Mutating an antibody Fv against a bacterial nitroreductase domain-containing protein

The target is a bacterial nitroreductase domain-containing protein: METIEALIHRRSCRNYSDRPVEAEKLARIIEAGQYAPSGMGRQPVTFVAVTDPVTVERLSQLNAQVMGSNSDPFYGAKTVVVVLVDRSVPTHLEDGSLAMGNLLNAAYALGVDSCWIHRAHEVFDSPEGLELLASWGLPADGSLRGVGNCILGYAEDTLPEAKPRRDNVVYVK

The starting Fv, numbered sequentially along each chain: VH: DVQLKQSGSSLVQPSQSLSVTCTVSGFSLTKHLIHWVRQSPGKGLEWLGVIWGAGLAFYNAAFISRLSITKDNSKSQVFFKMNSLQARDTAIYYCARDFYDQYGMTYMDYWGQGTSVTVSS VL: DIQVTQTPSSLSASLGGKVTITCKTSQDILEGLAWYQHKPGKGPRLLIHYSDILQPGIPSRFSGSGSGRDYSFSISNLEPEDIATYYCLQSLKISTFGGGTKLEIK

Here is the predicted structure of the unmutated complex.
């Protein structure tokens, strides 16, 4: 798939089937995330690939608690890549956001549906989120900030059409 | 065919417990969430809780101290237990399957037939 | 919590007529609203989701509309089988049902 095609045509998926993401595709998606640019090339991003059903549901339930909803904010997705960043790095939010963007576009290029789910910040600053970080062998001392949850899977239904783009470009000559 | 079948009606004395079994067919409990809702006289429909595919449950805050939802995926069964029933808990209790639309909103598309529970005075 | 106010609580209409039921919410629910039909002895039946999308097999005489905080549900060409209690449900936050509307047909 051509790069520009993926960047323009990717759509967020909010209803997932139970088809698993193949391990080879997941690895390639994460690799694309690892090659996202970072400030000074510091690479402050940590990726946590979660396929364990209980852990995926626990992450979703913590997210739902922050949201104040009884809905599944992961929309039935069975795979999530958590993007965490070293909070001490000045560009950590930008670096983590670029990594998220690469995950989303690489997924589309491989025929995998995805969505960025917010509230990783709140979840991984919580006592329950810190316990998860520790159980994964990661620092649980507040040094890692959640940037996003990249949910991955295959759409159950047709995706909604994209909204028209606004006229928001200014050329300066 | 998607079906949810509930165990039969109960007459319960005050302070006793209610147990309702919801047996599903035509879909997998690992794929779908199962909600519990009751209809009481004068209050209409009230959401009680949900059990997720891997077995984690989430409860309405008003019921969390006395409500337990569990399941056995291999038997396609969901188990609802509520303790310390009082007259105000007289209601019809339903299990229901989740449904996601293409916009990511969730609803309950298939429901059980209901279990009528009367708490004697 | 999101408050859902459903009106009217009951109504009576003639066969072949049209009725409209409304639900108002305390905050914008981004069209995350469903309409259910409930008959005695059966579980509720999902008719409409996302404000205006009919479930498969639901007749086109049922319709929904609205956005933001204000939603409407209509049944045209009323039939005897439409005797039921109707509920709206908001799905943005913790699920909250409207108080219900009993429909009688004279």
């Amino acid at each position: 798939m051509e790069t520009i095609e993926a960047l323009i045509h990717r759509r967020s998926c909010r209803n997932y089937s139970d088809r698993p993401v193949e391990a080879e595709k997941l690895a390639r998606i994460i690799e694309a995330g690892q090659y996202a640019p970072s400030g000074m090339g510091r690479q402050p991003v940590t990726f946590v690939a979660v396929t364990d059903p209980v852990t995926v549901e626990r992450l979703s339930q913590l997210n739902a608690q922050v949201m104040g909803s009884n809905s599944d904010p992961f929309y039935g997705a069975k795979t999530v890549v958590v993007v965490l960043v070293d909070r001490s790095v000045p560009t950590h939010l930008e670096d983590g956001s670029l990594a998220m963007g690469n995950l989303l576009n690489a997924a589309y290029a491989l025929g995998v549906d995805s969505c960025w789910i917010h509230r990783a910040h709140e979840v991984f600053d919580s006592p329950e989120g810190l316990e998860l970080l520790a159980s994964w062998g990661l620092p649980a001392d507040g040094s890692l900030r959640g940037v996003g949850n990249c949910i991955l899977g295959y759409a159950e239904d047709t995706l909604p059409e994209a909204k028209p783009r606004r006229d928001n470009v200014v050329y300066v000559k | 065919d998607v079906q949810l079948k509930q165990s039969g009606s109960s007459l319960v004395q005050p302070s006793q417990s209610l147990s309702v079994t919801c047996t599903v067919s035509g879909f997998s409990l690992t794929k779908h969430l199962i909600h519990w809702v009751r209809q009481s006289p004068g209050k209409g429909l009230e959401w009680l809780g949900v059990i997720w595919g891997a077995g984690l449950a989430f409860y309405n805050a008003a019921f969390i101290s006395r409500l337990s939802i569990t399941k056995d995926n291999s038997k396609s069964q969901v188990f609802f237990k509520m303790n310390s029933l009082q007259a105000r808990d007289t209601a019809i209790y339903y299990c229901a399957r989740d449904f996601y639309d293409q916009y990511g909103m969730t609803y309950m598309d298939y429901w059980g037939q209901g279990t009528s529970v009367t708490v004697s005075s | 919590d999101i408050q859902v106010t459903q009106t009217p609580s009951s109504l009576s209409a003639s066969l072949g007529g049209k009725v409209t039921i409304t639900c108002k919410t305390s905050q914008d629910i981004l069209e995350g609203l469903a309409w259910y039909q409930h008959k005695p002895g059966k579980g509720p039946r999902l008719l409409i989701h996302y404000s205006d999308i009919l479930q498969p097999g639901i007749p086109s005489r049922f319709s929904g509309s609205g956005s933001g905080r204000d939603y409407s549900f209509s049944i045209s060409n009323l039939e005897p089988e439409d005797i039921a209690t109707y509920y709206c449900l908001q799905s943005l936050k913790i699920s909250t049902f409207g108080g219900g509307t009993k429909l009688e047909i004279k």

All structures and binding changes here are computational predictions, and none is measured at the bench.

Predicted binding affinity following L to I at heavy-chain position 56 turns out lower. In the parent, meaning the best design so far, this CDR-H2 leucine lies against E57, R58 and Q61 on a target helix. The variant cannot be placed reliably on the target. Isoleucine branches closer to the backbone, which may fit the helix less well. L56 stays.

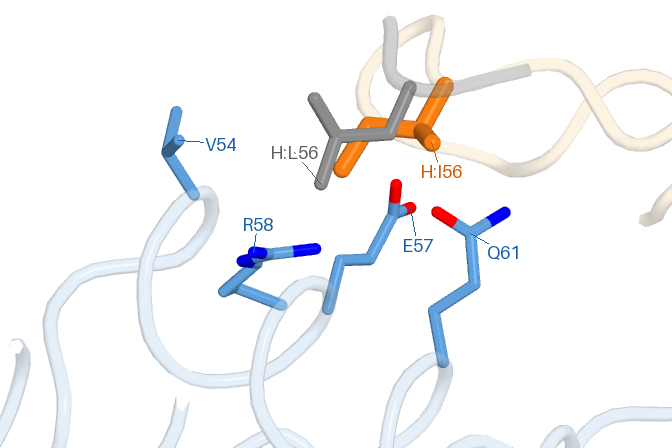
L to I at heavy-chain position 56, with the old side chain gray, the new one orange, and target V54, E57, R58 and Q61 blue. Here and below, any dashes link polar atoms that lie close in one sampled model; some don't hold up in repeat predictions, and the text doesn't count them.

In the variant with I to G at light-chain position 94, the modelled bond with the target is weaker than in the parent. I94, in CDR-L3, rests on target loop residues G68, S69 and N70. Glycine removes the side chain and loosens the backbone, either of which could explain why no dependable complex emerges. The mutation is dropped.

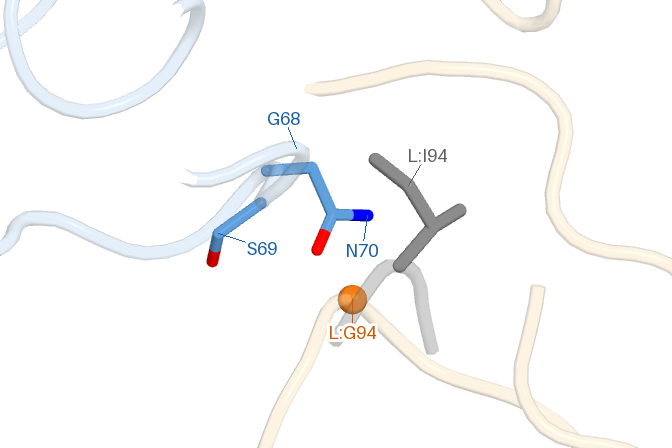
I to G at light-chain position 94, beside target G68, S69 and N70.

My read on Y to I at heavy-chain position 100 with G to Q at heavy-chain position 104: probably a loss in predicted affinity. Both sit in CDR-H3. Y100 hydrogen-bonds to target N15 through its backbone, also bonds to D72, and leans on D72 and Y75, while G104 only grazes target R14 and Y75. The variant's placement is uncertain, and losing the ring cannot be separated from enlarging the glycine. Neither is kept.

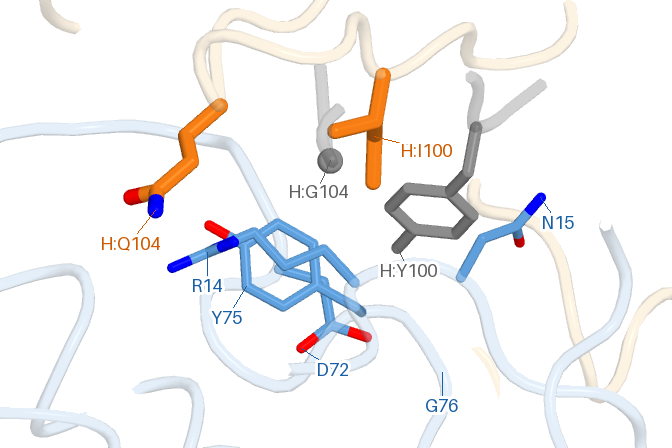
Y to I at heavy-chain position 100 and G to Q at 104, near target R14, N15, D72 and Y75.

I to V at light-chain position 94 is a predicted loss for binding. Valine is just one carbon smaller, yet the fit against target G68, S69 and N70 gives way to an unresolved complex. Together with the glycine result, this suggests that the loop needs the full reach of isoleucine, which stays.

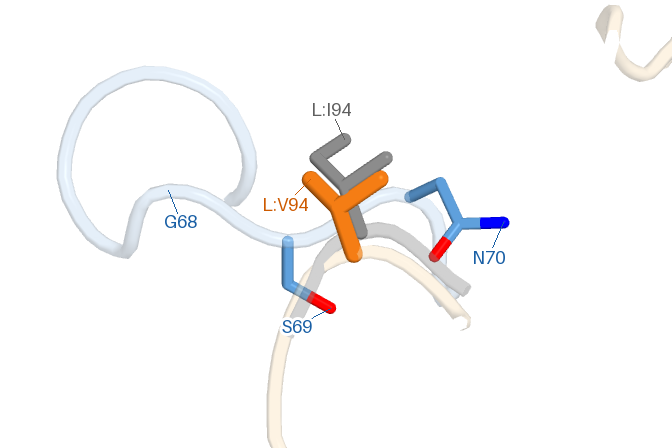
I to V at light-chain position 94, beside target G68, S69 and N70.

The variant with Y to Q at heavy-chain position 100, G to E at heavy-chain position 104 and S to T at light-chain position 91 is expected to bind worse. It gives up the ring beside target D72 and Y75, adds a charge to CDR-H3, and branches a CDR-L3 residue whose backbone bonds to target S71. Its own contacts cannot be read reliably, and no single mutation can be blamed. The parent stands.

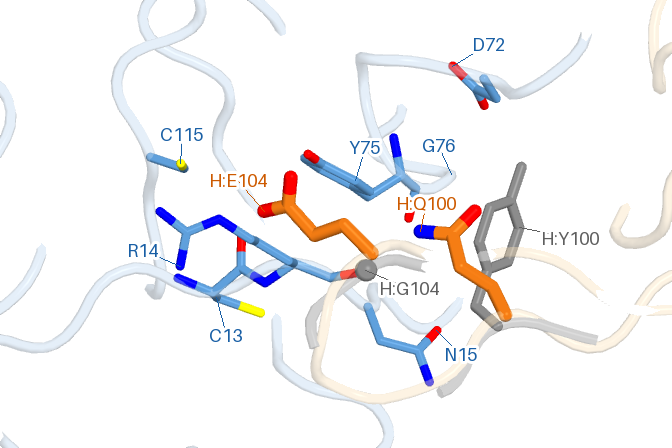
Y to Q at heavy-chain position 100 and G to E at 104, overlaid on the parent's pose near target R14, N15, D72 and Y75.

Computed affinity following Q to R at heavy-chain position 102 turns out higher. The CDR-H3 glutamine only brushes target R14, D157, T158 and P160, whereas arginine hydrogen-bonds to the backbone of target L159. Its longer reach probably turns a loose approach into a defined contact, and the acidic residues nearby should suit its charge. Heavy-chain L56 also picks up target V54. This becomes the parent.

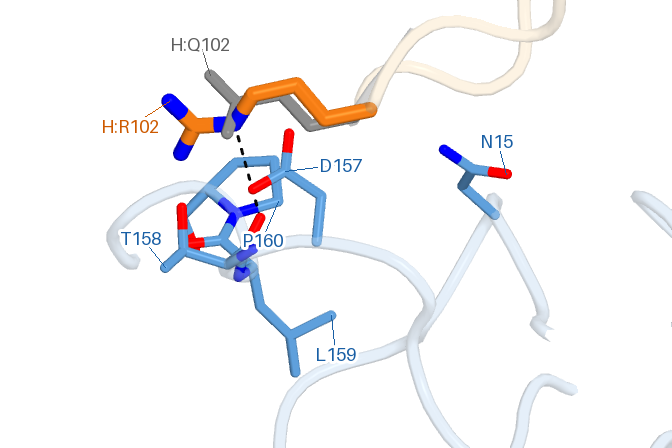
Q to R at heavy-chain position 102, with target D157, T158, L159 and P160.

With A to L at heavy-chain position 54, G to Q at heavy-chain position 55 and S to N at light-chain position 95, the modelled bond is about as strong as in the parent. L54 keeps the backbone bond to target E57 but loses P53, Q55 remains marginal, and N95 gives up the serine's hydrogen bonds to target N70. Heavy-chain R102 gains a bond to target T158, while heavy-chain L56 loses some hold on the helix. These shifts may cancel, and the parent is retained.

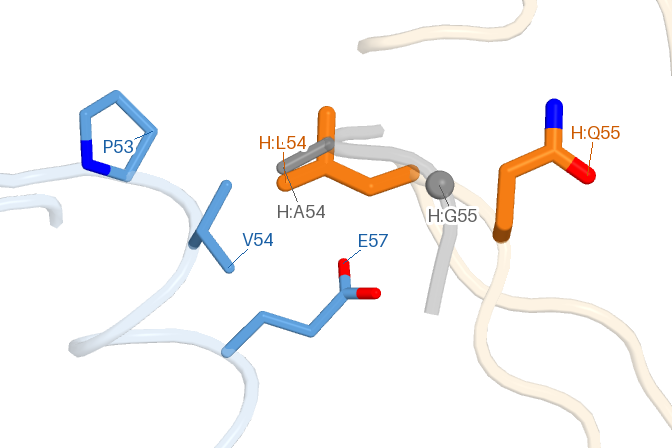
A to L at heavy-chain position 54 and G to Q at 55, beside target P53, V54 and E57.

My read on the heavy-chain combination of L to I at position 56, Y to F at position 103 and G to T at position 104: a large loss in predicted affinity. The parent has L56 on the target helix and Y103 against target P160, but the variant finds no convincing placement. I56 is already unfavorable alone, and the CDR-H3 mutations may add to the cost. All are discarded.

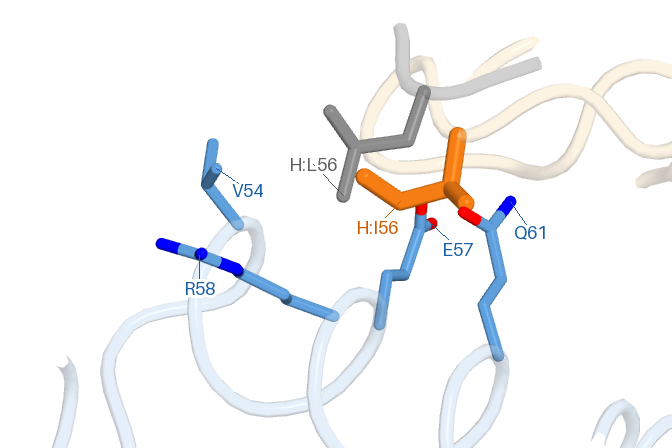
L to I at heavy-chain position 56, overlaid on the parent's pose beside target V54, E57, R58 and Q61.

D to E at heavy-chain position 98 is predicted to be binding-neutral. Neither acid makes lasting contact with the target from this CDR-H3 site, which probably explains why the extra length matters little. Elsewhere, target S71 gains a backbone bond from light-chain S91 and loses contact with heavy-chain T106. D98 stays.

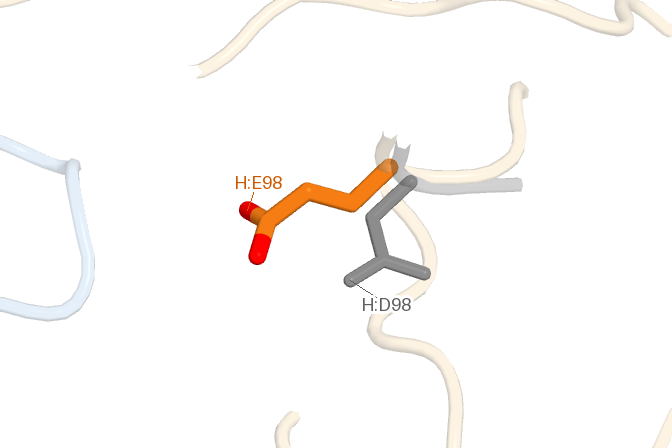
D to E at heavy-chain position 98, with no target residue close enough to draw.

The variant with K to R at heavy-chain position 31 is expected to bind about equally. In CDR-H1, lysine lies against target D18, and arginine keeps that contact while adding a salt bridge to it. Heavy-chain L56 meanwhile loses target V54. Salt bridges at a surface often yield little because water competes for both charges. The parent is unchanged.

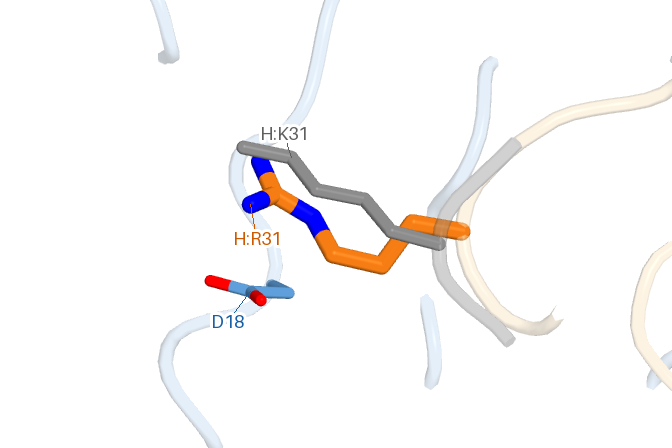
K to R at heavy-chain position 31, beside target D18.

Predicted affinity following F to Q at heavy-chain position 58 turns out higher. The CDR-H2 phenylalanine sits against target N70. Glutamine preserves that contact and hydrogen-bonds to the backbone of target S69, so an amide seems to suit this polar loop better than a nonpolar ring. Heavy-chain W52 gains target S71, though heavy-chain L56 loses target V54. Q58 is carried forward.

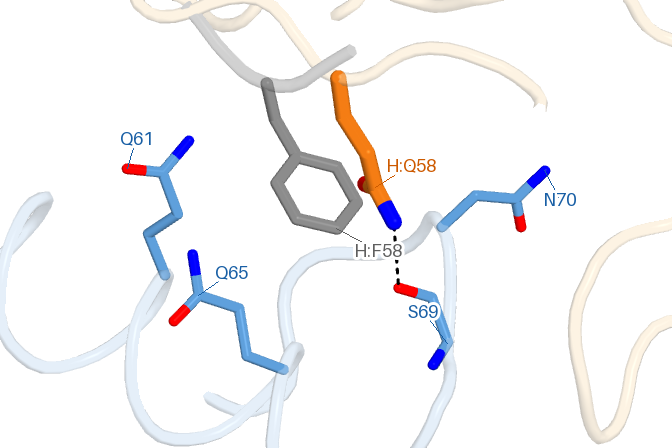
F to Q at heavy-chain position 58, with target Q61, Q65, S69 and N70.

In the heavy-chain variant with W to S at position 52, L to Q at position 56 and G to N at position 104, the modelled bond is far weaker than in the parent. W52 spans target E57, S60, Q61, A64, S71 and D72, bridging helix and loop, with L56 alongside. No trustworthy complex remains. Stripping that broad nonpolar surface from CDR-H2 is a likely cause, although the mutations are not tested separately. None is kept.

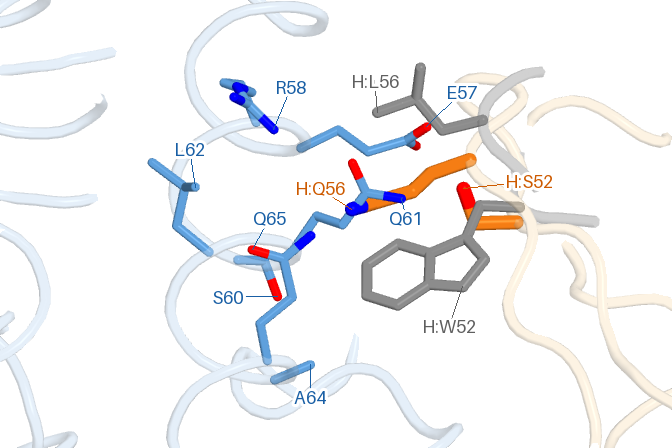
W to S at heavy-chain position 52 and L to Q at 56, overlaid on the parent's pose near target E57, S60, Q61 and A64.

A to E at heavy-chain position 54 is a predicted gain for binding. Alanine here contacts only target E57. Glutamate keeps the backbone bond to it and extends to target P53 and V54, while the backbones of heavy-chain G55 and L56 also bond to E57. Since the two glutamates should repel, the benefit probably comes from better seating of CDR-H2 on the helix. This is the new parent.

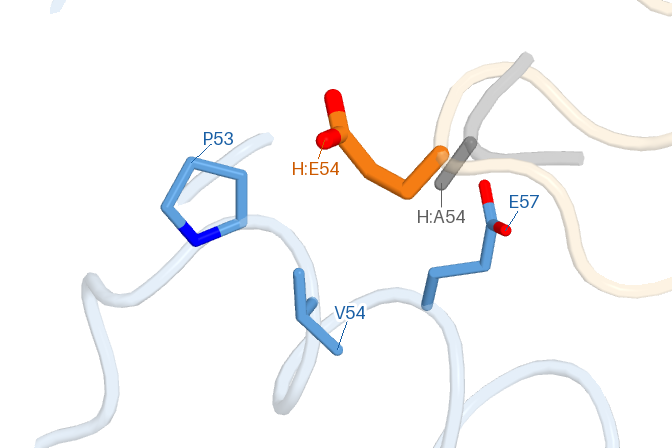
A to E at heavy-chain position 54, beside target P53, V54 and E57.

My read on the heavy-chain set of L to K at position 33, V to A at position 50 and Y to F at position 100: a large loss in computed affinity. L33 and V50 lightly touch target N70, and Y100 bonds to the backbone of target D72. The variant's position on the target is unresolved. A partly buried charge, a cavity or the missing hydroxyl could each contribute. The set is dropped.

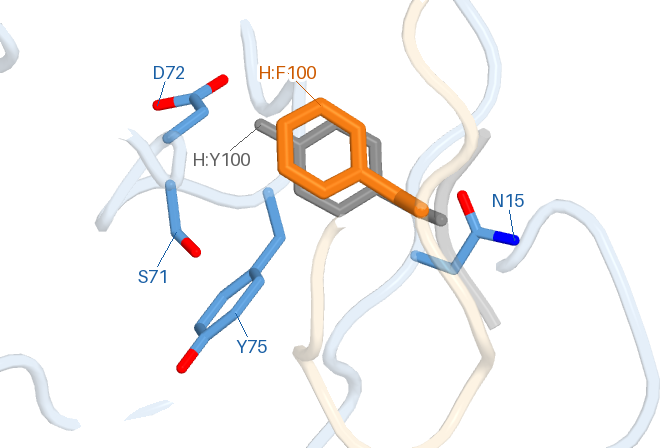
Y to F at heavy-chain position 100, with target N15, S71, D72 and Y75.

The variant with G to V at heavy-chain position 53 is expected to bind far worse. The glycine backbone bonds to target E57, and with valine no credible binding arrangement appears. This tight CDR-H2 turn probably lacks room for a branched side chain, or needs backbone angles that favor glycine. G53 stays.

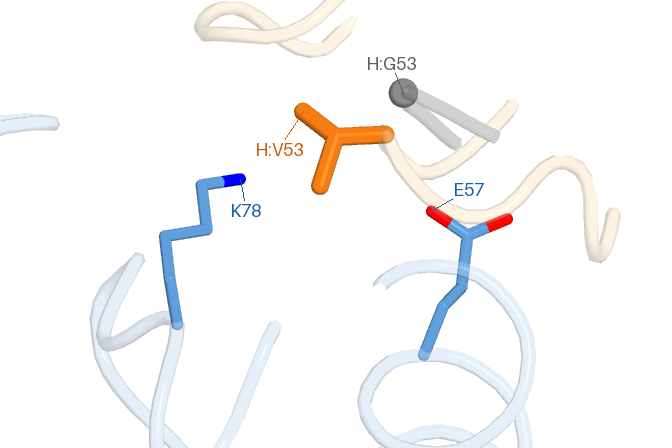
G to V at heavy-chain position 53, overlaid on the parent's pose near target E57 and K78.

Predicted affinity following K to R at heavy-chain position 31, Y to R at heavy-chain position 100 and L to F at light-chain position 92 turns out higher. R31 trades a salt bridge with target E156 for one with D18. R100 lets go of target D72 but keeps its backbone bond to N15, lies along N15 and Y75, and adds hydrogen bonds to N15 and the Y75 backbone. F92, like leucine, only skims target M67 and S69, and heavy-chain R102 gains target D157. R31 alone is neutral in an earlier parent, so R100 is a plausible contributor, but nothing isolates it. All three are carried forward.

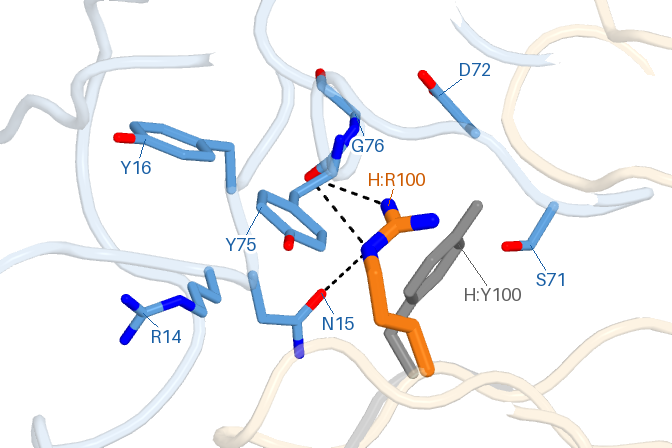
Y to R at heavy-chain position 100, with target N15, D72 and Y75.

With Y to T at heavy-chain position 107 and L to E at light-chain position 30, the modelled bond is stronger than in the parent. These sites, in CDR-H3 and CDR-L1, make no persistent target contact before or after. Light-chain K93 newly rests on target G68, but the contacts do not really explain the gain. Both mutations are kept.

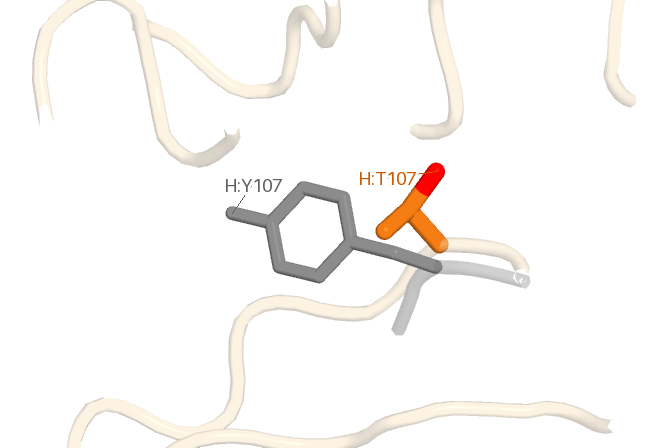
Y to T at heavy-chain position 107, with no target residue close enough to draw.

This last variant is the best overall, with a confidently modelled interface and far better predicted binding than the start. It carries heavy-chain R31, E54, Q58, R100, R102 and T107, and light-chain E30 and F92.

Its sequence is: VH: DVQLKQSGSSLVQPSQSLSVTCTVSGFSLTRHLIHWVRQSPGKGLEWLGVIWGEGLAQYNAAFISRLSITKDNSKSQVFFKMNSLQARDTAIYYCARDFRDRYGMTTMDYWGQGTSVTVSS VL: DIQVTQTPSSLSASLGGKVTITCKTSQDIEEGLAWYQHKPGKGPRLLIHYSDILQPGIPSRFSGSGSGRDYSFSISNLEPEDIATYYCLQSFKISTFGGGTKLEIK

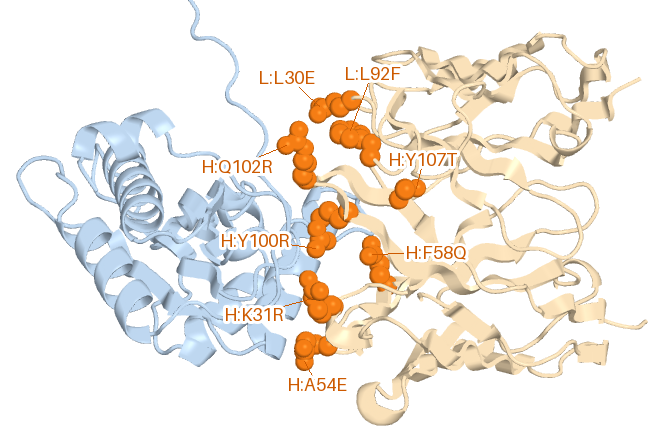
The final complex, with the target pale blue, the binder pale orange and the side chains that differ from the start as orange spheres.

At the target helix around E57 and Q61, the predictions favor a closely seated heavy-chain CDR-H2: a broad aromatic at 52, glycine at 53, glutamate at 54 and leucine at 56, with the backbone bonding to target E57. The target loop from M67 to S71 prefers a full-sized isoleucine at light-chain position 94, surrounded by hydrogen-bonding partners such as light-chain K93 and S95 and heavy-chain Q58. The loops around target N15, Y75 and L159 suit long hydrogen-bond donors, here arginines at heavy-chain positions 100 and 102, while either lysine or arginine at heavy-chain position 31 can serve the acidic patch at target D18 and E156.

The predictions argue against shortening light-chain I94 and against branching close to the backbone at heavy-chain positions 53 and 56. Replacing heavy-chain W52 or G104 also looks risky, though that evidence comes only from combined mutations. Overall, they favor preserving the snug nonpolar contacts and adding polar side chains that reach the exposed backbone of the target's loops.